Q: What chemical problem does this site pose? The target is a signal transduction histidine kinase dimerisation/phosphoacceptor domain-containing protein from Blastopirellula, and the binder is an 86-residue helical minibinder.

Target sequence: MTADNGATSADAAARKEQLRQLGHDIKSYLGVVTMGFQALDGAKGDPEEFAELFGIIQEDGIKPLKQTVLDMVKLACEEE

Starting binder: HDREKEERARVLALEKEELANQVNQFLEQLMEAQRQLSSVKFDPENQDSLEQLKEAYASLAEQLERLADKFIEEFDRKERRRKRRQ

Computed backbone of the complex, before any changes:
């Protein structure tokens, strides 16, 4: 039942699926950033809500986006 | 046989380096945009600055999305070529 540790066609398929998942995550985090900036229009008269939304955009969108892009490059540039 | 393998490995190394350079350029743009966002002062009247940030992030998001799609497409194409040769 347990897969072996050797390099196989299953390893290549797993890496392809990891790259696909990372690409999906990038698009999801970009969505958070986009929707966050749209929400800022609704908060422009409330400085505390404005600051909170900025924090969400940075912590839940931009930071994870940067890490996901780095992970994707690292995975894609690894030699099989 | 062995010569073709070496040529293919060389081409793959160049493609990986070029892709890494493109991603590094996008990361630098994203980091610059993050610095600009962090420097935005909380000013409810700062609508023009907010609009400029929205445009900058939309442009970066579009470029990163194309990069991700291209990267996934390149990987998928390489895997199809490997299967056909086996």
């Amino acid at each position: 039942m347990t897969a072996d540790n050797g390099a196989t066609s299953a390893d290549a398929a797993a890496r392809k699926e990891q790259l696909r998942q990372l690409g999906h995550d990038i698009k999801s985090y970009l969505g958070v950033v986009t929707m966050g900036f749209q929400a800022l229009d609704g908060a422009k008269g409330d400085p505390e809500e404005f600051a909170e939304l900025f924090g969400i955009i940075q912590e839940d969108g931009i930071k994870p986006l940067k890490q996901t892009v780095l992970d994707m490059v690292k995975l894609a540039c690894e030699e099989e | 046989h062995d010569r073709e393998k070496e040529e293919r490995a060389r081409v793959l190394a160049l493609e990986k380096e070029e892709l890494a350079n493109q991603v590094n350029q996008f990361l630098e743009q994203l980091m610059e945009a993050q610095r600009q966002l962090s420097s935005v002062k909380f000013d409810p009247e700062n609508q023009d600055s907010l609009e400029q940030l929205k445009e900058a992030y939309a442009s970066l998001a579009e470029q990163l999305e194309r990069l991700a799609d291209k990267f996934i497409e390149e990987f998928d194409r390489k895997e199809r070529r490997r299967k056909r040769r086996q």

A: The target's helices present a long hydrophobic strip bordered by charged side chains. A binder has to cover that strip without crowding it or burying an unpaired charge. Every structure and binding effect here is computed, and none is measured.

Q: Each swap is in the binder, made on the running best. How would p.Val40Ser, p.Leu64Lys and p.Ala68Arg together change engagement with the target?

A: They weaken predicted engagement. Val40 has no stable contact, but Leu64 rests on target Leu65 and Val69, and Ala68 on target Met72. The mutant has no reliable pose; charges on this greasy surface are a plausible cause.

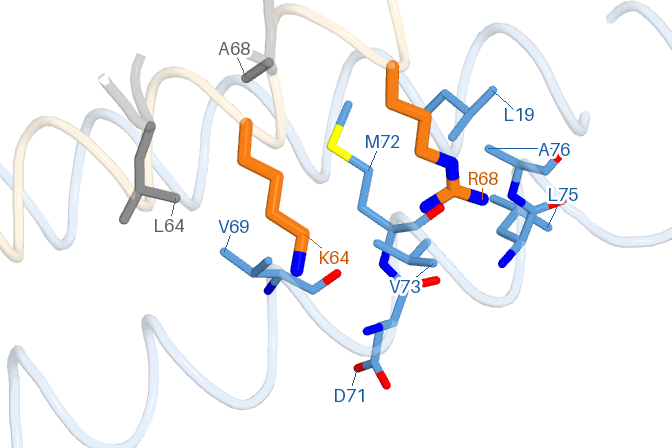
p.Leu64Lys and p.Ala68Arg are overlaid on the earlier pose near target Val69 and Met72, with old side chains gray, new ones orange and target residues blue. In every panel, a dashed line is a polar contact in that particular model; some don't hold up in repeat predictions, and the text doesn't count them.

Q: How do p.Leu53Met and p.Ala61Gly alter the interaction?

A: The predicted interaction is about the same. Leu53 touches target Phe37, and Ala61 target Leu30. The mutant cannot be placed confidently, so contacts offer no explanation, and the starting design stays.

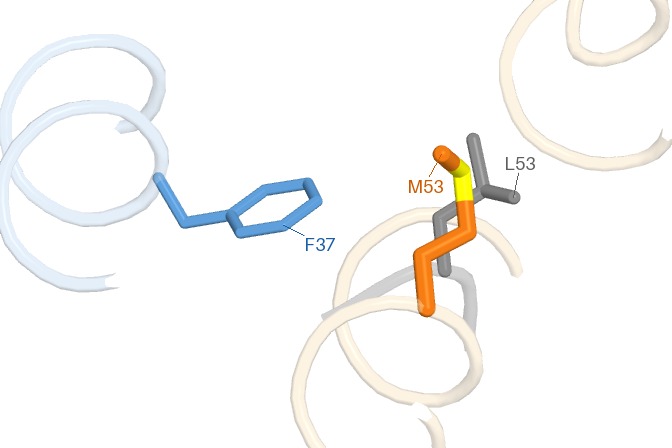
p.Leu53Met is shown with target Phe37.

Q: I need a binder at least as good as the running best. Does the mutant with p.Glu65Arg, p.Asp76Ser and p.Arg82Lys clear that bar?

A: No, it is predicted to fall short. Glu65 lies against target Lys27, Asp76 forms a salt bridge with target Lys16, and Arg82 grazes target Ala12. The new pose is uncertain, but arginine in place of glutamate may repel the neighboring lysine.

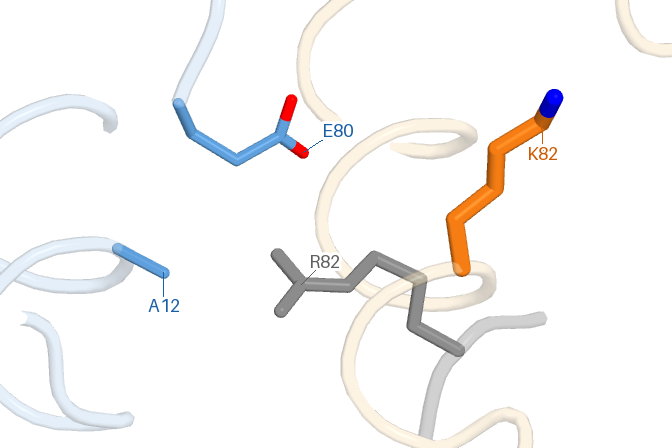
p.Arg82Lys is overlaid on the earlier pose near target Ala12 and Glu80.

Q: Is binding preserved, improved or reduced after p.Tyr57Met and p.Asp69Ile?

A: Roughly preserved, in the prediction. Met57 keeps the tyrosine's contacts with target Val33 and Phe37 but loses target Ile62. Asp69 only brushes target Lys27, and Ile69 has no lasting partner. Neither swap is kept.

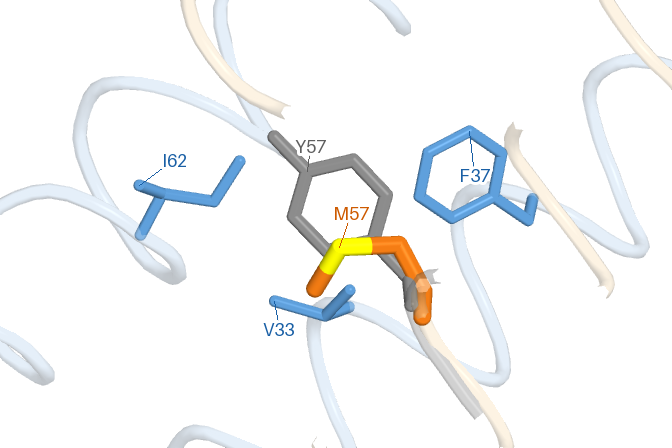
p.Tyr57Met is shown with target Val33, Phe37 and Ile62.

Q: Is the mutant with p.Met31Arg, p.Lys54Arg and p.Glu79Asp worth synthesizing for tighter binding?

A: No, it is expected to bind worse. Met31 and Glu79 hardly reach the target, whereas Lys54 leans on target Phe37 and pairs with target Asp41. Arginine retains that charge, and without a dependable pose the cause remains open.

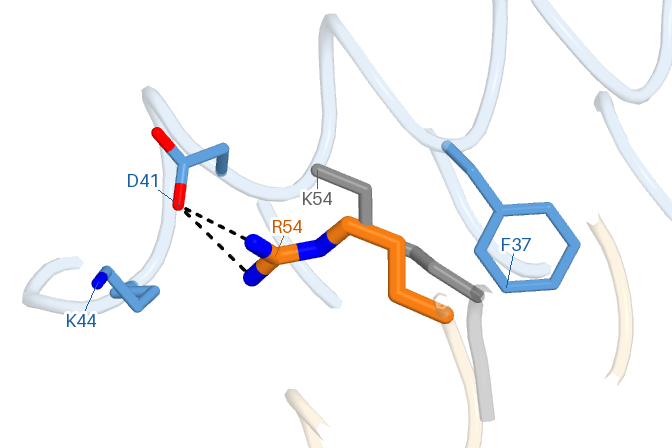
p.Lys54Arg is shown with target Phe37, Asp41 and Lys44.

Q: What do p.Lys54Asn, p.Phe75Ala and p.Asp76Glu do to engagement?

A: Modelled engagement weakens, and no trustworthy pose emerges. Asparagine cannot form Lys54's salt bridge, and alanine lacks the ring that Phe75 lays across target Arg15, Lys16 and Leu19. Either loss could matter; Glu76 at least remains acidic.

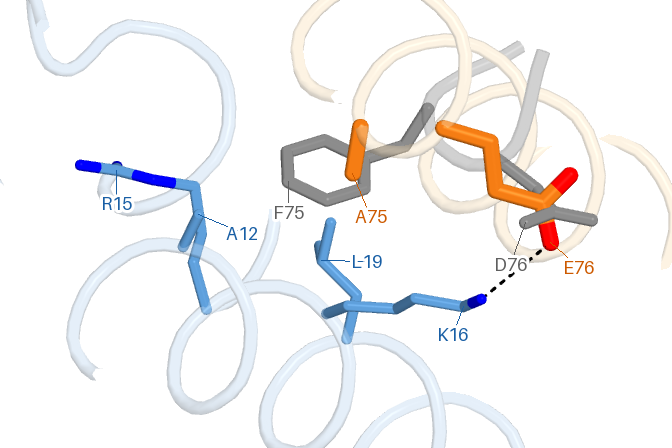
p.Phe75Ala and p.Asp76Glu are shown with target Arg15, Lys16 and Leu19.

Q: What happens to the interaction with p.Leu50Ala and p.Arg82Ala?

A: It is predicted to diminish. Leu50 sits against target Phe37, while Arg82 is peripheral. The mutant's placement is unclear, but shrinking the leucine probably leaves hydrophobic surface uncovered.

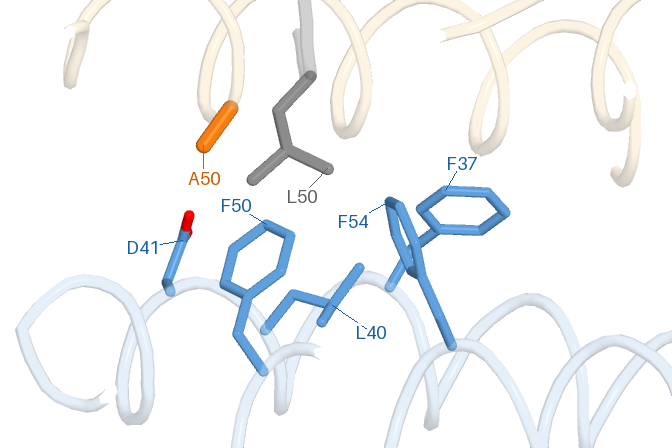
p.Leu50Ala is overlaid on the earlier pose near target Phe37, Leu40 and Phe50.

Q: Do p.Leu30Gly and p.Phe75Ile together at least match the running best?

A: No, the prediction falls below it, again without a reliable pose. Glycine removes the side chain that meets target Leu65 and Lys66, and can loosen the binder's first helix. Isoleucine may also cover target Leu19 less well than a flat ring does.

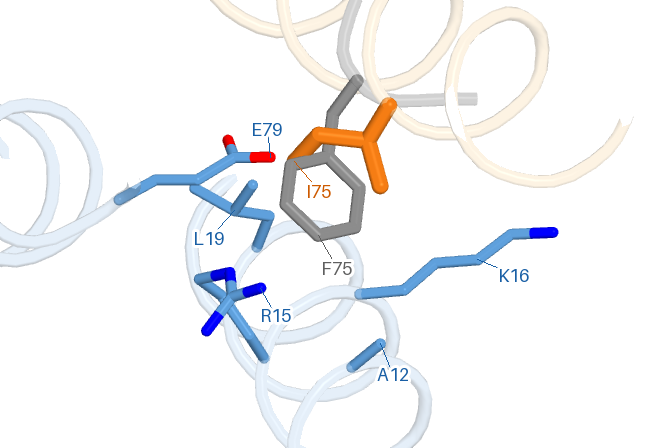
p.Phe75Ile is shown with target Arg15, Lys16 and Leu19.

Q: Does binding hold, rise or fall with p.Tyr57Trp and p.Phe71Ile?

A: Predicted binding rises, and this mutant becomes the running best. Trp57 keeps target Val33 and Phe37, trades Ile62 for Leu30 and Leu65, and hydrogen-bonds to target Thr34. The indole seems suited to a broad greasy patch with a polar partner. Ile71 keeps target Met72 and exchanges Leu19 and Ala76 for Val73. Either swap could contribute.

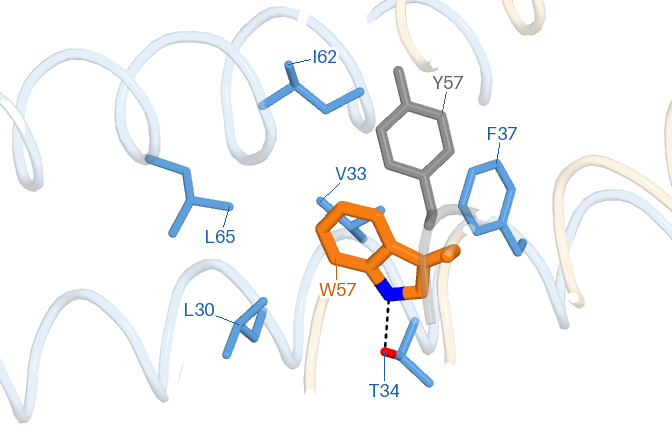
p.Tyr57Trp is shown with target Leu30, Val33, Thr34, Phe37 and Leu65.

Q: Would a mutant with p.Leu64Phe, p.Asp76Glu and p.Lys78Met be worth making?

A: No, it probably binds worse, going by the prediction. Leu64 nestles among target Ile26, Leu30, Leu65 and Val69; phenylalanine retains only Leu30, suggesting a poor fit. Glu76 touches target Lys16 without the former salt bridge, and Met78 loses the lysine's hydrogen bond to the backbone of target Ala76.

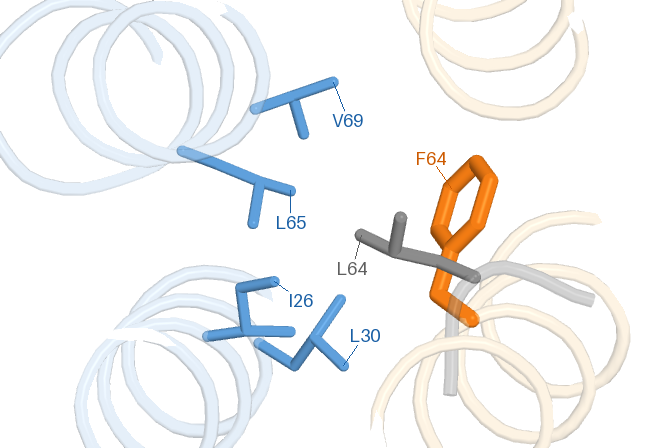
p.Leu64Phe is shown with target Ile26, Leu30, Leu65 and Val69.

Q: How would p.Leu30Phe and p.Glu79Leu change engagement?

A: They are predicted to weaken it. Binder Phe30 keeps target Ile62 but moves from Lys66 to Leu65, while position 79 still touches target Ala12. Binder Phe26 and Leu37 lose contacts, so the ring may disturb how the first helix lies.

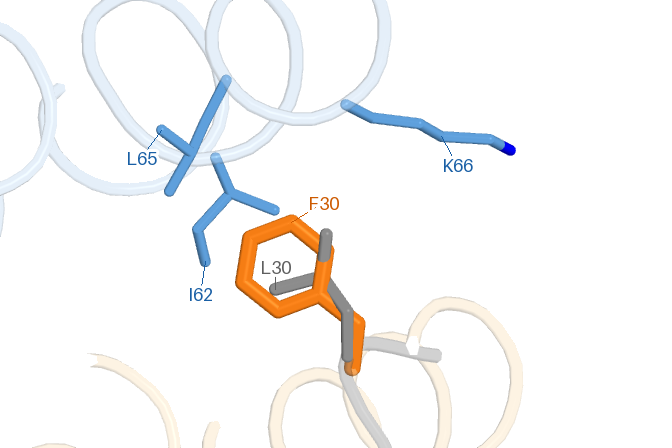
p.Leu30Phe is shown with target Ile62, Leu65 and Lys66.

Q: How do p.Lys41Ile, p.Ala68Val and p.Asp76Trp affect the interaction?

A: The computed interaction is enhanced, and all three go forward. Val68 adds target Ile26 to alanine's contact with Met72, plausibly filling spare room. Ile41 touches target Phe54 as the lysine does, and Trp76 lies against target Lys16, giving up the salt bridge. No swap is isolated.

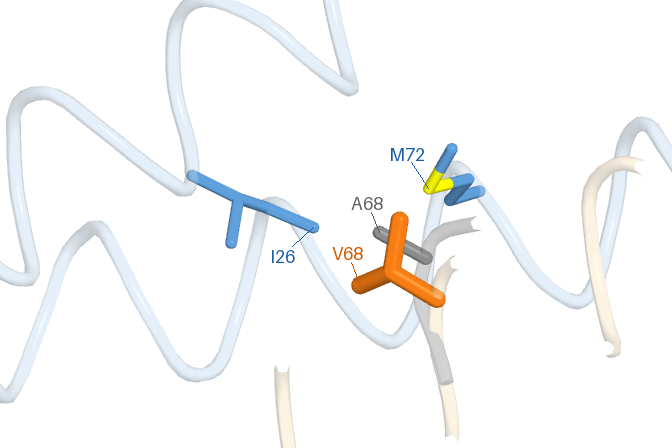
p.Ala68Val is shown with target Ile26 and Met72.

Q: Does the mutant with p.Leu30Asn, p.Leu37Pro and p.Val68Ala meet the standard of the running best?

A: No, it is predicted to fall far short, and the binder shifts position. Asn30 loses target Ile62 and Lys66, Pro37 loses target Phe37, Phe54 and Ile57, and Ala68 loses target Met72. Stripping hydrophobic side chains while putting proline into a helix probably undermines the fit.

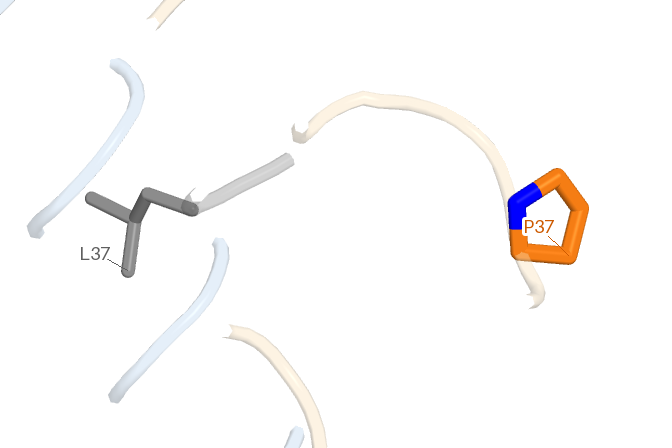
p.Leu37Pro is shown with the old binder overlaid on the new pose and no target residue near enough to draw.

Q: Is binding preserved, improved or reduced following p.Ile41Gly, p.Glu74Phe and p.Trp76Glu?

A: Improved, according to the prediction, making this the running best. Phe74 settles on target Ala76 and Cys77, which glutamate only skims, and Glu76 restores a salt bridge to target Lys16. Both may help, as may a new bridge from binder Lys16 to target Glu79. Gly41 largely gives up target Phe54, so its contacts do not explain the gain.

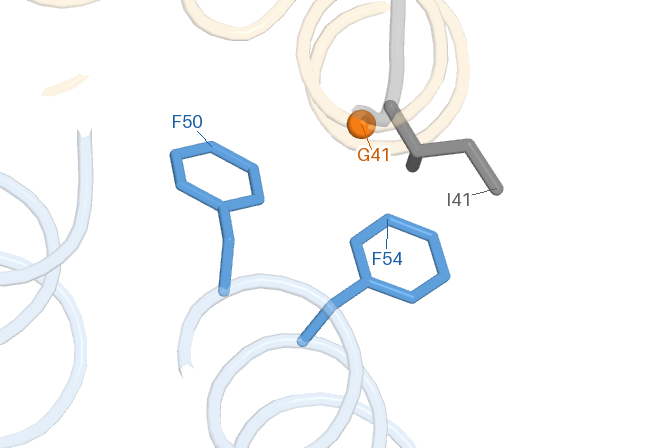
p.Ile41Gly is shown with target Phe50 and Phe54.

Q: For tighter binding, should I synthesize the mutant with p.Leu50Trp and p.Ala61Val?

A: Yes, the prediction makes it likely worthwhile, and both swaps are kept. Trp50 retains target Leu40 and trades Phe37 for Asp41, while Val61, like alanine, only grazes target Leu30. Binder Phe26 regains target Val69, but other contacts disappear, leaving the reason unclear.

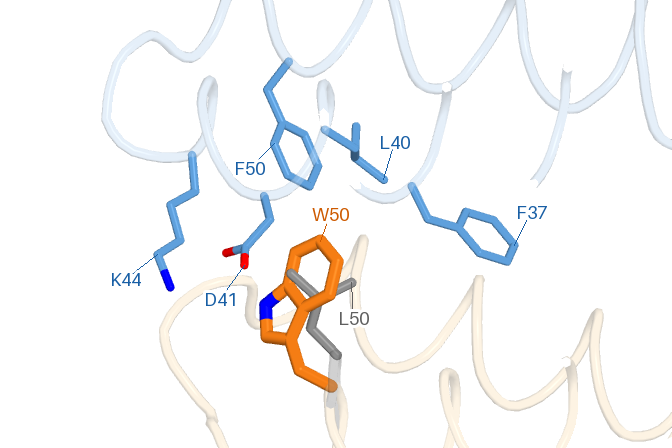
p.Leu50Trp is shown with target Phe37, Leu40 and Asp41.

Q: How does engagement respond to p.Ile71Val and p.Phe75Gln?

A: Predicted engagement weakens sharply. Val71 keeps target Met72 but loses Val73. Gln75 holds only target Leu19, whereas the ring also spans Arg15, Lys16 and Ala76. Binder Phe74 and Glu76 lose packing too, suggesting that this end of the helix needs hydrophobic bulk.

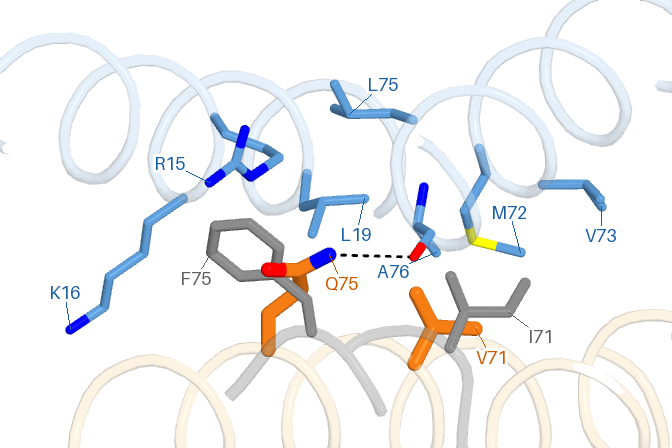
p.Phe75Gln and p.Ile71Val are shown with target Arg15, Lys16, Leu19, Met72, Val73 and Ala76.

Q: How do p.Leu37Phe, p.Ile72Asn and p.Phe75Ala alter the interaction?

A: The modelled interaction is diminished. Binder Phe37 adds target Phe50 to the leucine's partners, Phe37 and Phe54. However, Asn72 scarcely reaches target Met72, on which isoleucine rests, and Ala75 abandons most of the ring's coverage. Those losses probably outweigh the added contact.

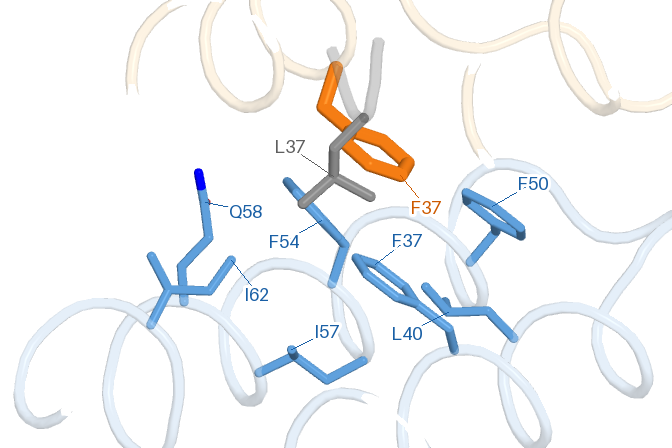
p.Leu37Phe is shown with target Phe37, Phe50 and Phe54.

Q: Is the mutant with p.Lys16Arg, p.Leu30Phe and p.Ile72Asn at least as good as the running best?

A: No, it is predicted to be much worse. Arg16 keeps the lysine's contact with target Cys77 and its bridge to target Glu79. Phe30 adds target Ile62 and Leu65, but binder Phe26 again loses target Val69, and Asn72 loosens from target Met72. Crowding and lost hydrophobic contact may combine, though the contacts hardly explain so large a drop.

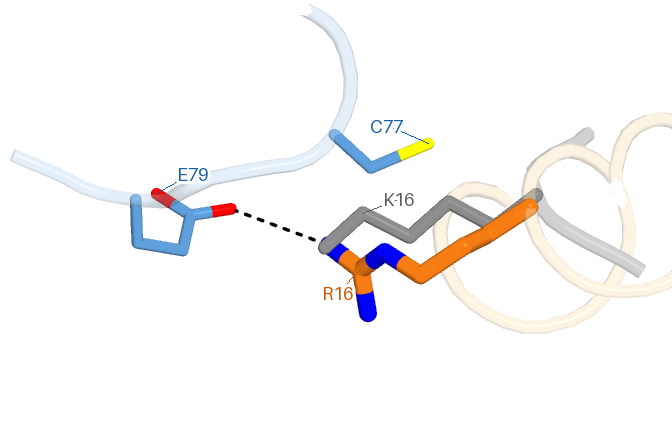
p.Lys16Arg is shown with target Cys77 and Glu79.

Q: Which design is best overall?

A: The one carrying p.Lys41Gly, p.Leu50Trp, p.Tyr57Trp, p.Ala61Val, p.Ala68Val, p.Phe71Ile, p.Glu74Phe and p.Asp76Glu. It is predicted to bind far better than the start, with a confidently modelled interface.

Its sequence is: HDREKEERARVLALEKEELANQVNQFLEQLMEAQRQLSSVGFDPENQDSWEQLKEAWASLVEQLERLVDKIIEFFERKERRRKRRQ

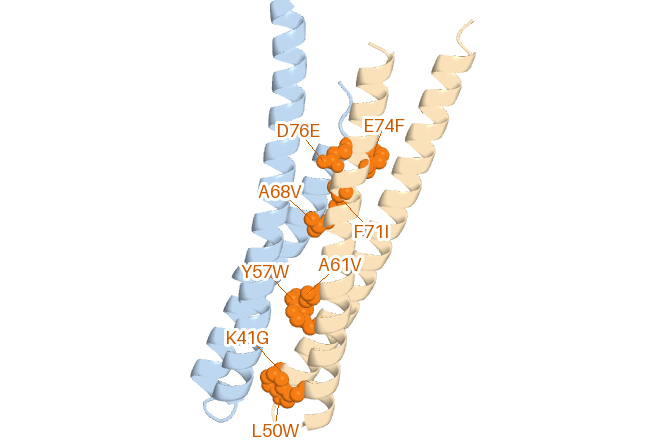
The whole final complex is shown with the target pale blue, the binder pale orange and side chains that differ from the start as orange spheres.

Q: What does this target want from a binder?

A: The predictions favor a continuous hydrophobic face with side chains sized to each spot, though swaps made in groups leave individual roles inferred. On the binder's second helix, that means Trp57 over target Val33 and Phe37 with a hydrogen bond to Thr34, Trp50 by target Leu40, and Leu64 in the central greasy patch. Aliphatic Val68, Ile71 and Ile72 surround target Met72, followed by aromatic Phe74 at target Cys77 and Phe75 at target Leu19. On the first helix, the predictions favor leucines at 30 and 37.

Charges fit at the rim, where binder Glu76 meets target Lys16 and binder Lys16 meets target Glu79, although the former bridge appears dispensable. The predictions argue against charges at binder positions 64 and 68, phenylalanine at 30 or 64, proline at 37, and small or polar replacements at 30, 72 and 75.